# A nanobody against a CPXCG motif-containing cysteine-rich protein

Target, from a Desulfobacteraceae bacterium: MQCPYCGCQKFYVKDSDDEYETYGFDCESGEVCFDPDIADSDIPELCDDSHIYCEKCAWNGKYNEIKI

Starting nanobody (both chains are numbered sequentially, with no antibody scheme): QVQLVESGGGLVQAGGSLRLSCAVSGRISEIYTFGWFRQAPGKEREFVATIRWRRGRTLYADSVKGRFTISRDTAKNMVFLQMNSLKIEDTALYYCAVSLSKYYYRIREESFYDYWGQGTQVTVSS

Here is the predicted structure of the unmutated complex.
């Protein structure tokens, strides 16, 4: 899993209720990993249609675009 | 550019209290996260507390939880650290730090933070 533009494996999602509440996830292991210090109840559920943002470049799109 | 100036450090007896302040200037609209770190002599700098700027959610190191409180004043662009029940082990140079990152991951690590103050000394005596 990596960004289709720059190959970065680090992304973030925005909270559904507040676009300024963001959560980073890392894909280097081949799995989605959020920060373990963030409470499980605060971690957004990623679905195929979830909107995600590349950490490194301006690419953003759907989660299913990086799954393969 | 972001600039940070800490103040409020000093000498205090064990069991006492201090309140640290961090004044923030520059491109403050880009800031997502504030943190406090500390460095005791001969040790590596360690995480103390962090606060998300807009919503004010906090995270504390286990060693300070229940004794220290991080807060912010969004109108004055200031961040505070209220330190109660101080221990000799709290003696350190305390740094204010900010992150501009939307990639909220490993927020206890120094590498998450982009700009740092020069630090203010806290000395706790027996």
């Amino acid at each position: 899993m990596q960004c289709p533009y720059c190959g970065c494996q680090k992304f973030y999602v925005k909270d559904s209720d507040d676009e300024y509440e963001t959560y980073g996830f890392d894909c280097e292991s081949g799995e989605v990993c959020f920060d373990p210090d963030i409470a499980d109840s605060d971690i957004p559920e990623l679905c195929d249609d979830s909107h995600i943002y590349c950490e490194k470049c301006a690419w953003n799109g759907k989660y299913n675009e990086i799954k393969i | 550019q972001v600039q940070l100036v800490e103040s409020g450090g000093g000498l205090v007896q064990a069991g006492g209290s201090l309140r640290l302040s961090c004044a923030v200037s520059g491109r403050i609209s880009e800031i997502y996260t504030f943190g406090w770190f500390r460095q005791a002599p001969g040790k590596e700098r360690e995480f103390v507390a962090t606060i998300r700027w807009r919503r004010g959610r906090t995270l504390y190191a286990d060693s300070v939880k229940g004794r220290f409180t991080i807060s912010r004043d969004t109108a004055k662009n200031m961040v505070f650290l209220q330190m109660n029940s101080l221990k000799i082990e709290d003696t350190a140079l305390y740094y204010c730090a900010v992150s501009l990152s939307k990639y909220y991951y490993r927020i206890r690590e120094e590498s998450f933070y982009d700009y740092w103050g020069q630090g203010t000394q806290v000395t706790v005596s027996s």

All structures and outcomes here are computed predictions rather than laboratory measurements.

## CDR3 along the target strand and CDR2 at the acidic loop

Trial 1 makes Y104V in CDR3, and predicted affinity is higher. The tyrosine rests against target I38 and forms a backbone-to-backbone hydrogen bond with target G24. Valine gives up I38 but keeps the bond. The contacts alone do not explain the gain, though a β-branched residue may suit a backbone that pairs with a strand. This design becomes the template, the running best on which edits are made.

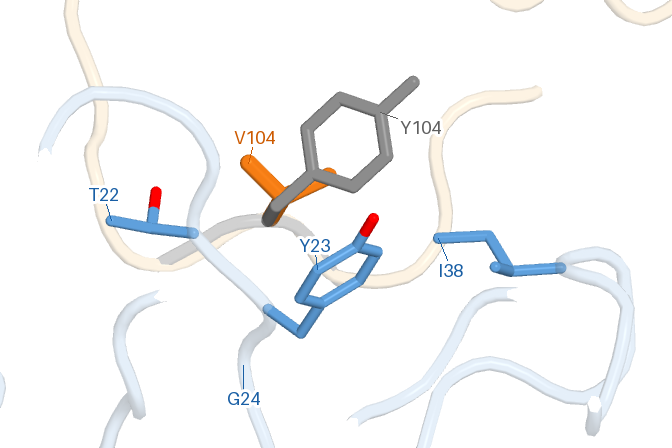
Y104V beside target T22, Y23, G24 and I38, with the old side chain gray, the new one orange and target residues blue. Only one of the repeated predictions is pictured each time, with dashes for its possible hydrogen bonds; the text counts only contacts that most of the models share.

Trial 2, R54G in CDR2, ranks about the same. Arginine forms a salt bridge with target D18 and lies against target Y20, while glycine only grazes that loop. Binder K102 also loses its packing against target T22. Binder R55 and R57 gain polar contacts with target E21, which may offset the losses. The template is unchanged.

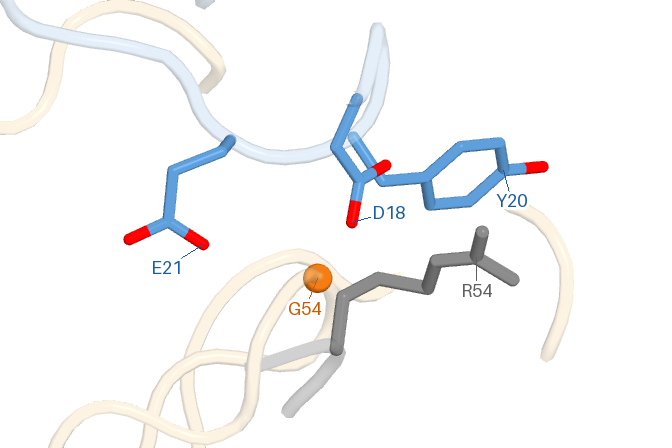
R54G with target D18, Y20 and E21.

With Y105V in trial 3, predicted affinity is far lower. The tyrosine sits against target D26, F34 and D35, and with valine the nanobody can no longer be placed reliably. A short side chain probably cannot span the patch that the ring covers. Y105 stays.

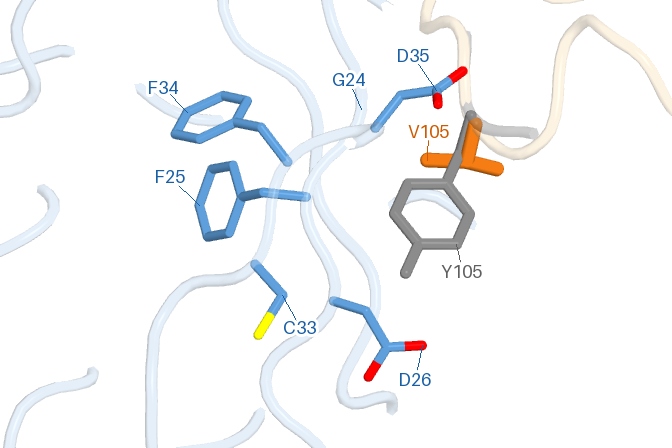
Y105V overlaid on the earlier pose, near target D26, F34 and D35.

Trial 4 pairs R54Y with L59K and ranks worse. Tyrosine keeps the contact with target Y20 but not the D18 salt bridge, and lysine only brushes target D37, where leucine packed. Binder R55 shifts from target D15 and E21 to D18, and binder R52 moves a hydrogen bond from the backbone of target T22 to that of Y20. The cost cannot be assigned to either edit, and both are dropped.

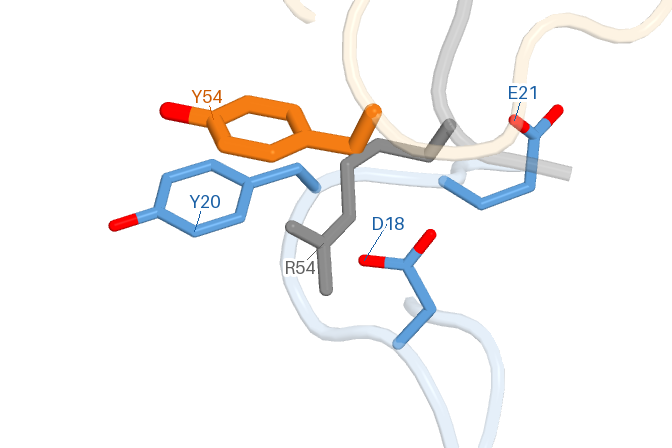
R54Y with target D18, Y20 and E21.

R54H alone, in trial 5, gives higher predicted affinity. Histidine also stays against target Y20 and gives up the salt bridge to D18, so no new contact accounts for the improvement. Taken with the glycine result, this suggests that the salt bridge is dispensable. H54 joins the template.

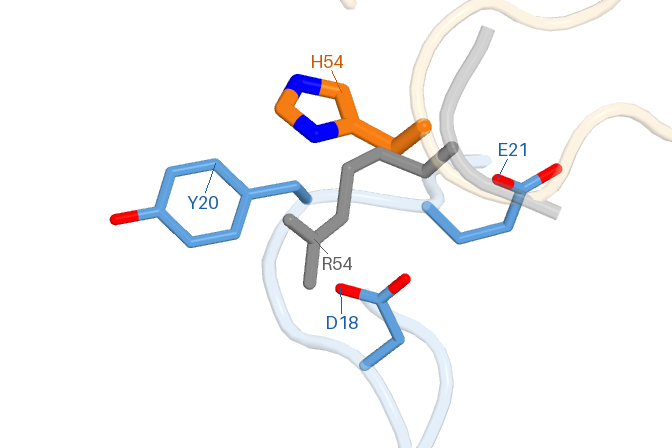
R54H with target D18, Y20 and E21.

## The CDR3 contact surface and its neighbors

Trial 6, K102R, leaves the ranking essentially unchanged. Both side chains lie against target Y12 and T22, and the backbone hydrogen bond to T22 persists. Arginine brings its positive charge close to target K14 and adds no evident favorable contact. The template keeps lysine.

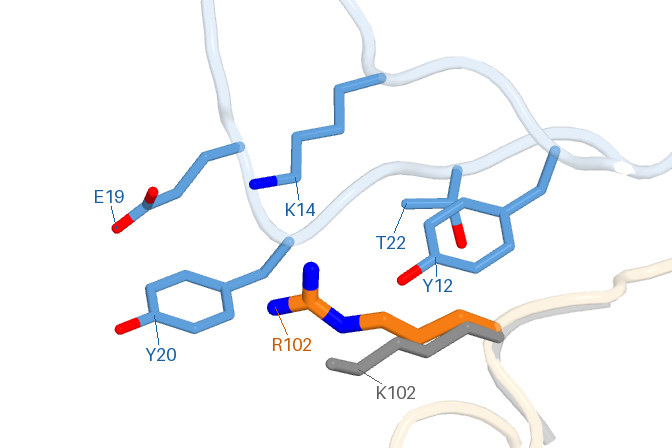
K102R with target Y12, K14 and T22.

Trial 7 combines Y32M in CDR1 with Y105G, and the design ranks far worse. No dependable pose emerges. Binder Y32 makes only glancing contact with target Y20 and T22, whereas Y105 covers target D26, F34 and D35. Given trial 3, losing the ring at 105 is the likelier cause, although Y32M may contribute. Neither edit is kept.

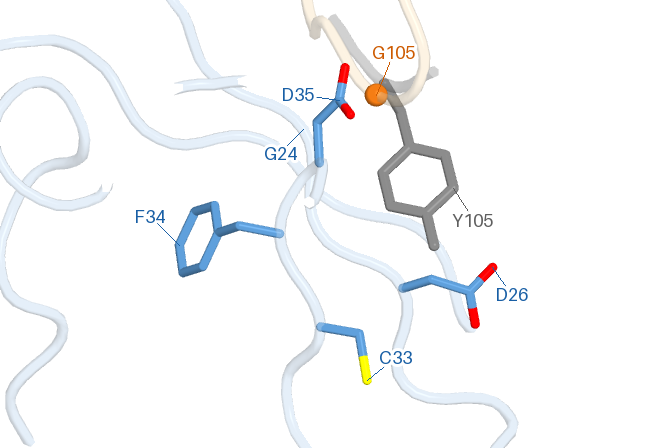
Y105G overlaid on the earlier pose, near target D26, F34 and D35.

Predicted affinity is far lower for K102P with R106G in trial 8, and the complex has no trustworthy placement. In the template, the backbones of these residues hydrogen-bond to target T22 and D35, respectively, and K102 also leans on target Y12 and T22. Proline lacks an amide hydrogen and restricts the backbone, while glycine loosens it. Either could disturb CDR3, and both are discarded.

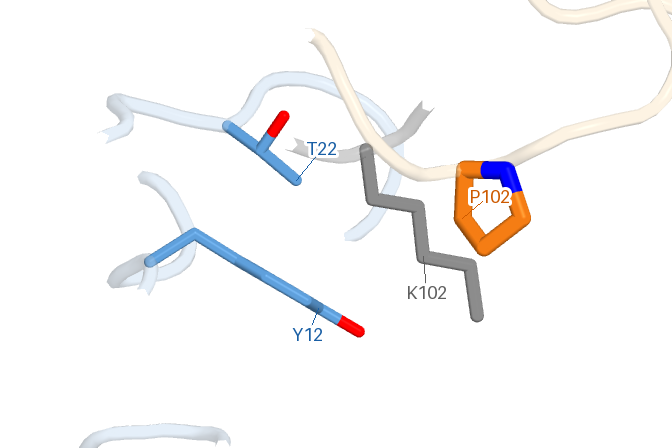
K102P with target Y12 and T22.

Trial 9 introduces R52H and Y105R, which together rank far worse and leave the pose uncertain. In the template, R52 forms a salt bridge with target E21 and a hydrogen bond to the backbone of target T22, which a shorter, mostly neutral histidine may not reproduce. Arginine at 105 might seem suited to target D26 and D35, but it lacks the aromatic ring that meets target F34. The effects cannot be separated, and the template stands.

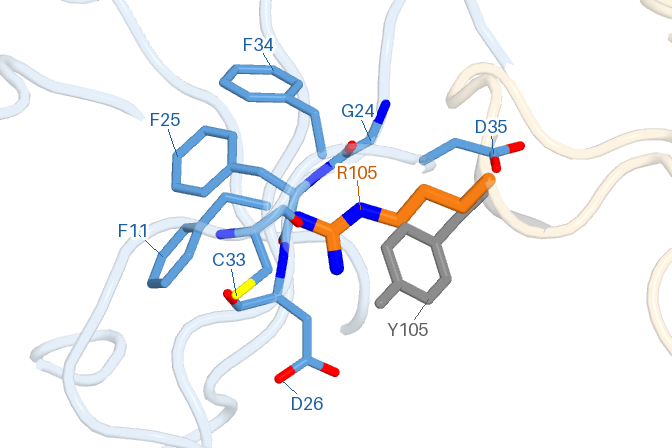
Y105R overlaid on the earlier pose, near target D26, F34 and D35.

## CDR1 and CDR3 on the target's strand face

Trial 10, I31Y in CDR1, ranks better. Isoleucine has no consistent contact with the target, while tyrosine reaches target Y20 and T22. This added packing appears to outweigh losses elsewhere: binder R52's bond to the target T22 backbone, binder R55's packing against target E21, and binder I107's against target I38. Y31 is carried forward.

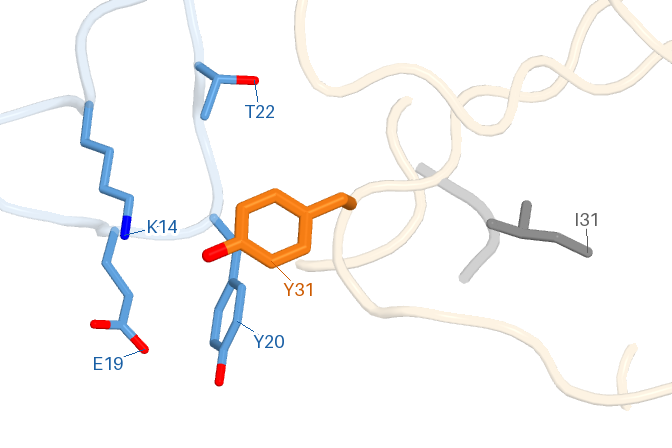
I31Y near target Y20 and T22, with the old binder overlaid on the new pose.

In trial 11, R55S with Y103N has far lower predicted affinity. Serine trades the salt bridge and packing at target D18 for a hydrogen bond and packing at target E21. Y103 spreads across target K10, F11, G24, F25 and E55, but asparagine meets only target Y12 and E55. Binder Y105 gains contact with target G24, and binder V104 loses target T22. The missing ring at 103 is a plausible cause, though R55S is not tested alone. Both edits are dropped.

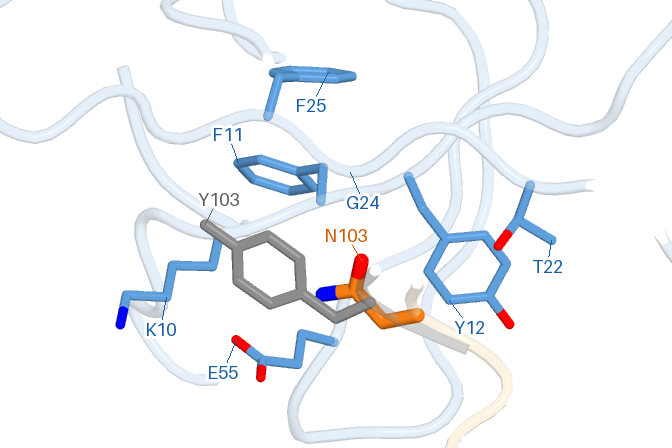
Y103N with target K10, F11, Y12, G24, F25 and E55.

Y31F in trial 12 makes little difference to predicted affinity. Phenylalanine touches target Y20 and T22 just as tyrosine does, suggesting that the ring matters more than the hydroxyl. The template retains Y31.

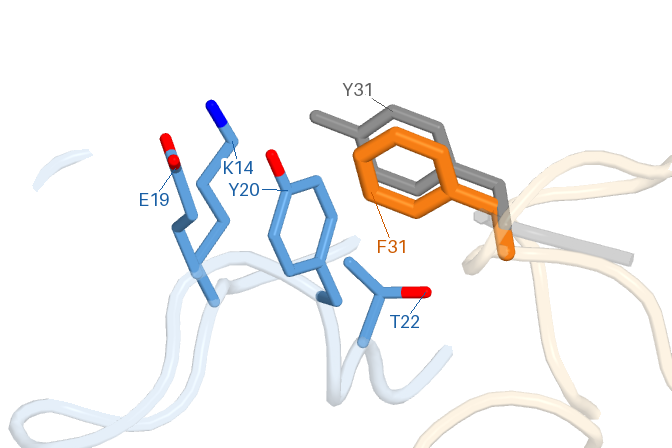
Y31F with target Y20 and T22.

Trial 13 makes V104S and ranks far worse. The backbone bond to target G24 survives, but a hydrogen bond replaces valine's packing against target T22. Binder H54 also loses a hydrogen bond that it makes to target D18 in the current template. Serine is less hydrophobic and less inclined to form strands than valine or tyrosine, which may explain the drop. V104 stays.

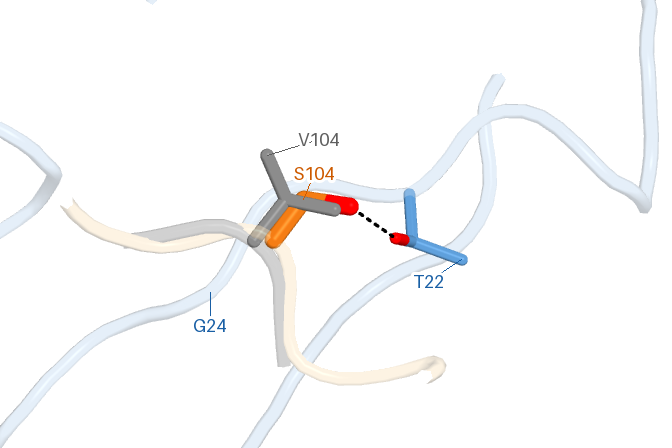
V104S with target T22 and G24.

Trial 14 brings L59H together with Y103W, and predicted affinity is higher. Tryptophan keeps the tyrosine's contacts, extends to target D26, and hydrogen-bonds to the backbone at target F11 and F25. Position 59 stays marginal, skimming target D37 and now I38, while binder R57 gains a salt bridge with target E21. The contacts point toward tryptophan, but the pair is not separated. Both edits enter the template.

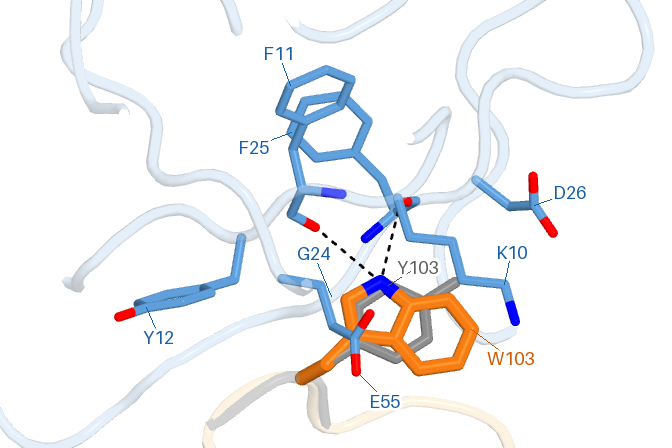
Y103W with target K10, F11, G24, F25, D26 and E55.

## Polar contacts with the target's side chains and backbone

R52P in trial 15 ranks worse. Arginine forms a salt bridge with target E21 and hydrogen-bonds to target T22 and the Y20 backbone, whereas proline makes no lasting contact. Binder R57 also loses its E21 salt bridge, though it now packs against target D42. Losing this polar network probably accounts for the decline, and R52 is retained.

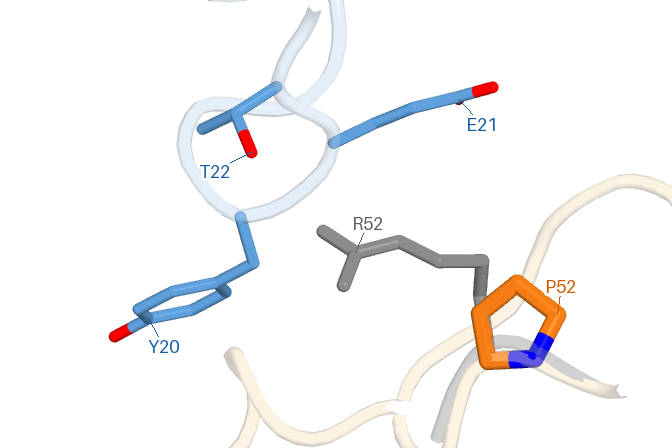
R52P with target Y20, E21 and T22.

Trial 16, W103H, gives far lower predicted affinity. Histidine still touches target K10, F11, G24 and E55 and bonds to the target F25 backbone. It loses the packing against F25 and D26 and the bond to the F11 backbone. A small, polar ring seems to cover too little of this surface, so W103 stays.

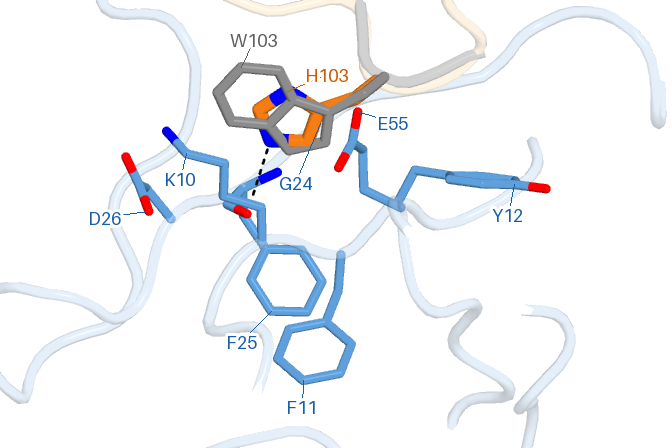
W103H with target K10, F11, G24, F25, D26 and E55.

## What the target favors

The best design comes from trial 14 and carries I31Y, R54H, L59H, Y103W and Y104V. It ranks far better than the starting nanobody, and its interface is predicted with confidence.

Final sequence: QVQLVESGGGLVQAGGSLRLSCAVSGRISEYYTFGWFRQAPGKEREFVATIRWHRGRTHYADSVKGRFTISRDTAKNMVFLQMNSLKIEDTALYYCAVSLSKWVYRIREESFYDYWGQGTQVTVSS

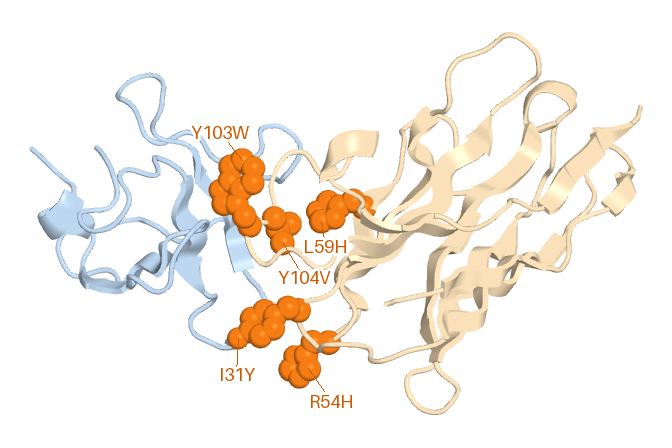
The final complex, with the target pale blue, the binder pale orange and side chains that differ from the start as orange spheres.

The predictions favor a CDR3 held by backbone hydrogen bonds from binder 102 to target T22, 104 to target G24, and 106 and 107 to target D35. Along this stretch they prefer a large aromatic at 103, valine at 104 and tyrosine at 105, with lysine or arginine at 102. In CDR1, tyrosine or phenylalanine at 31 suits target Y20 and T22.

Around that core, binder arginines meet the target's acidic residues: R52 with E21, R55 with D18, R57 with E21 and D42, and R108 with D37. Only R52 is tested alone, and it is worth keeping. Positive charge is not needed everywhere, since histidine ranks above arginine at binder 54.

The predictions argue against small polar side chains at binder 103 or 104, loss of the ring at 105, proline at 52, and the combination of proline at 102 with glycine at 106.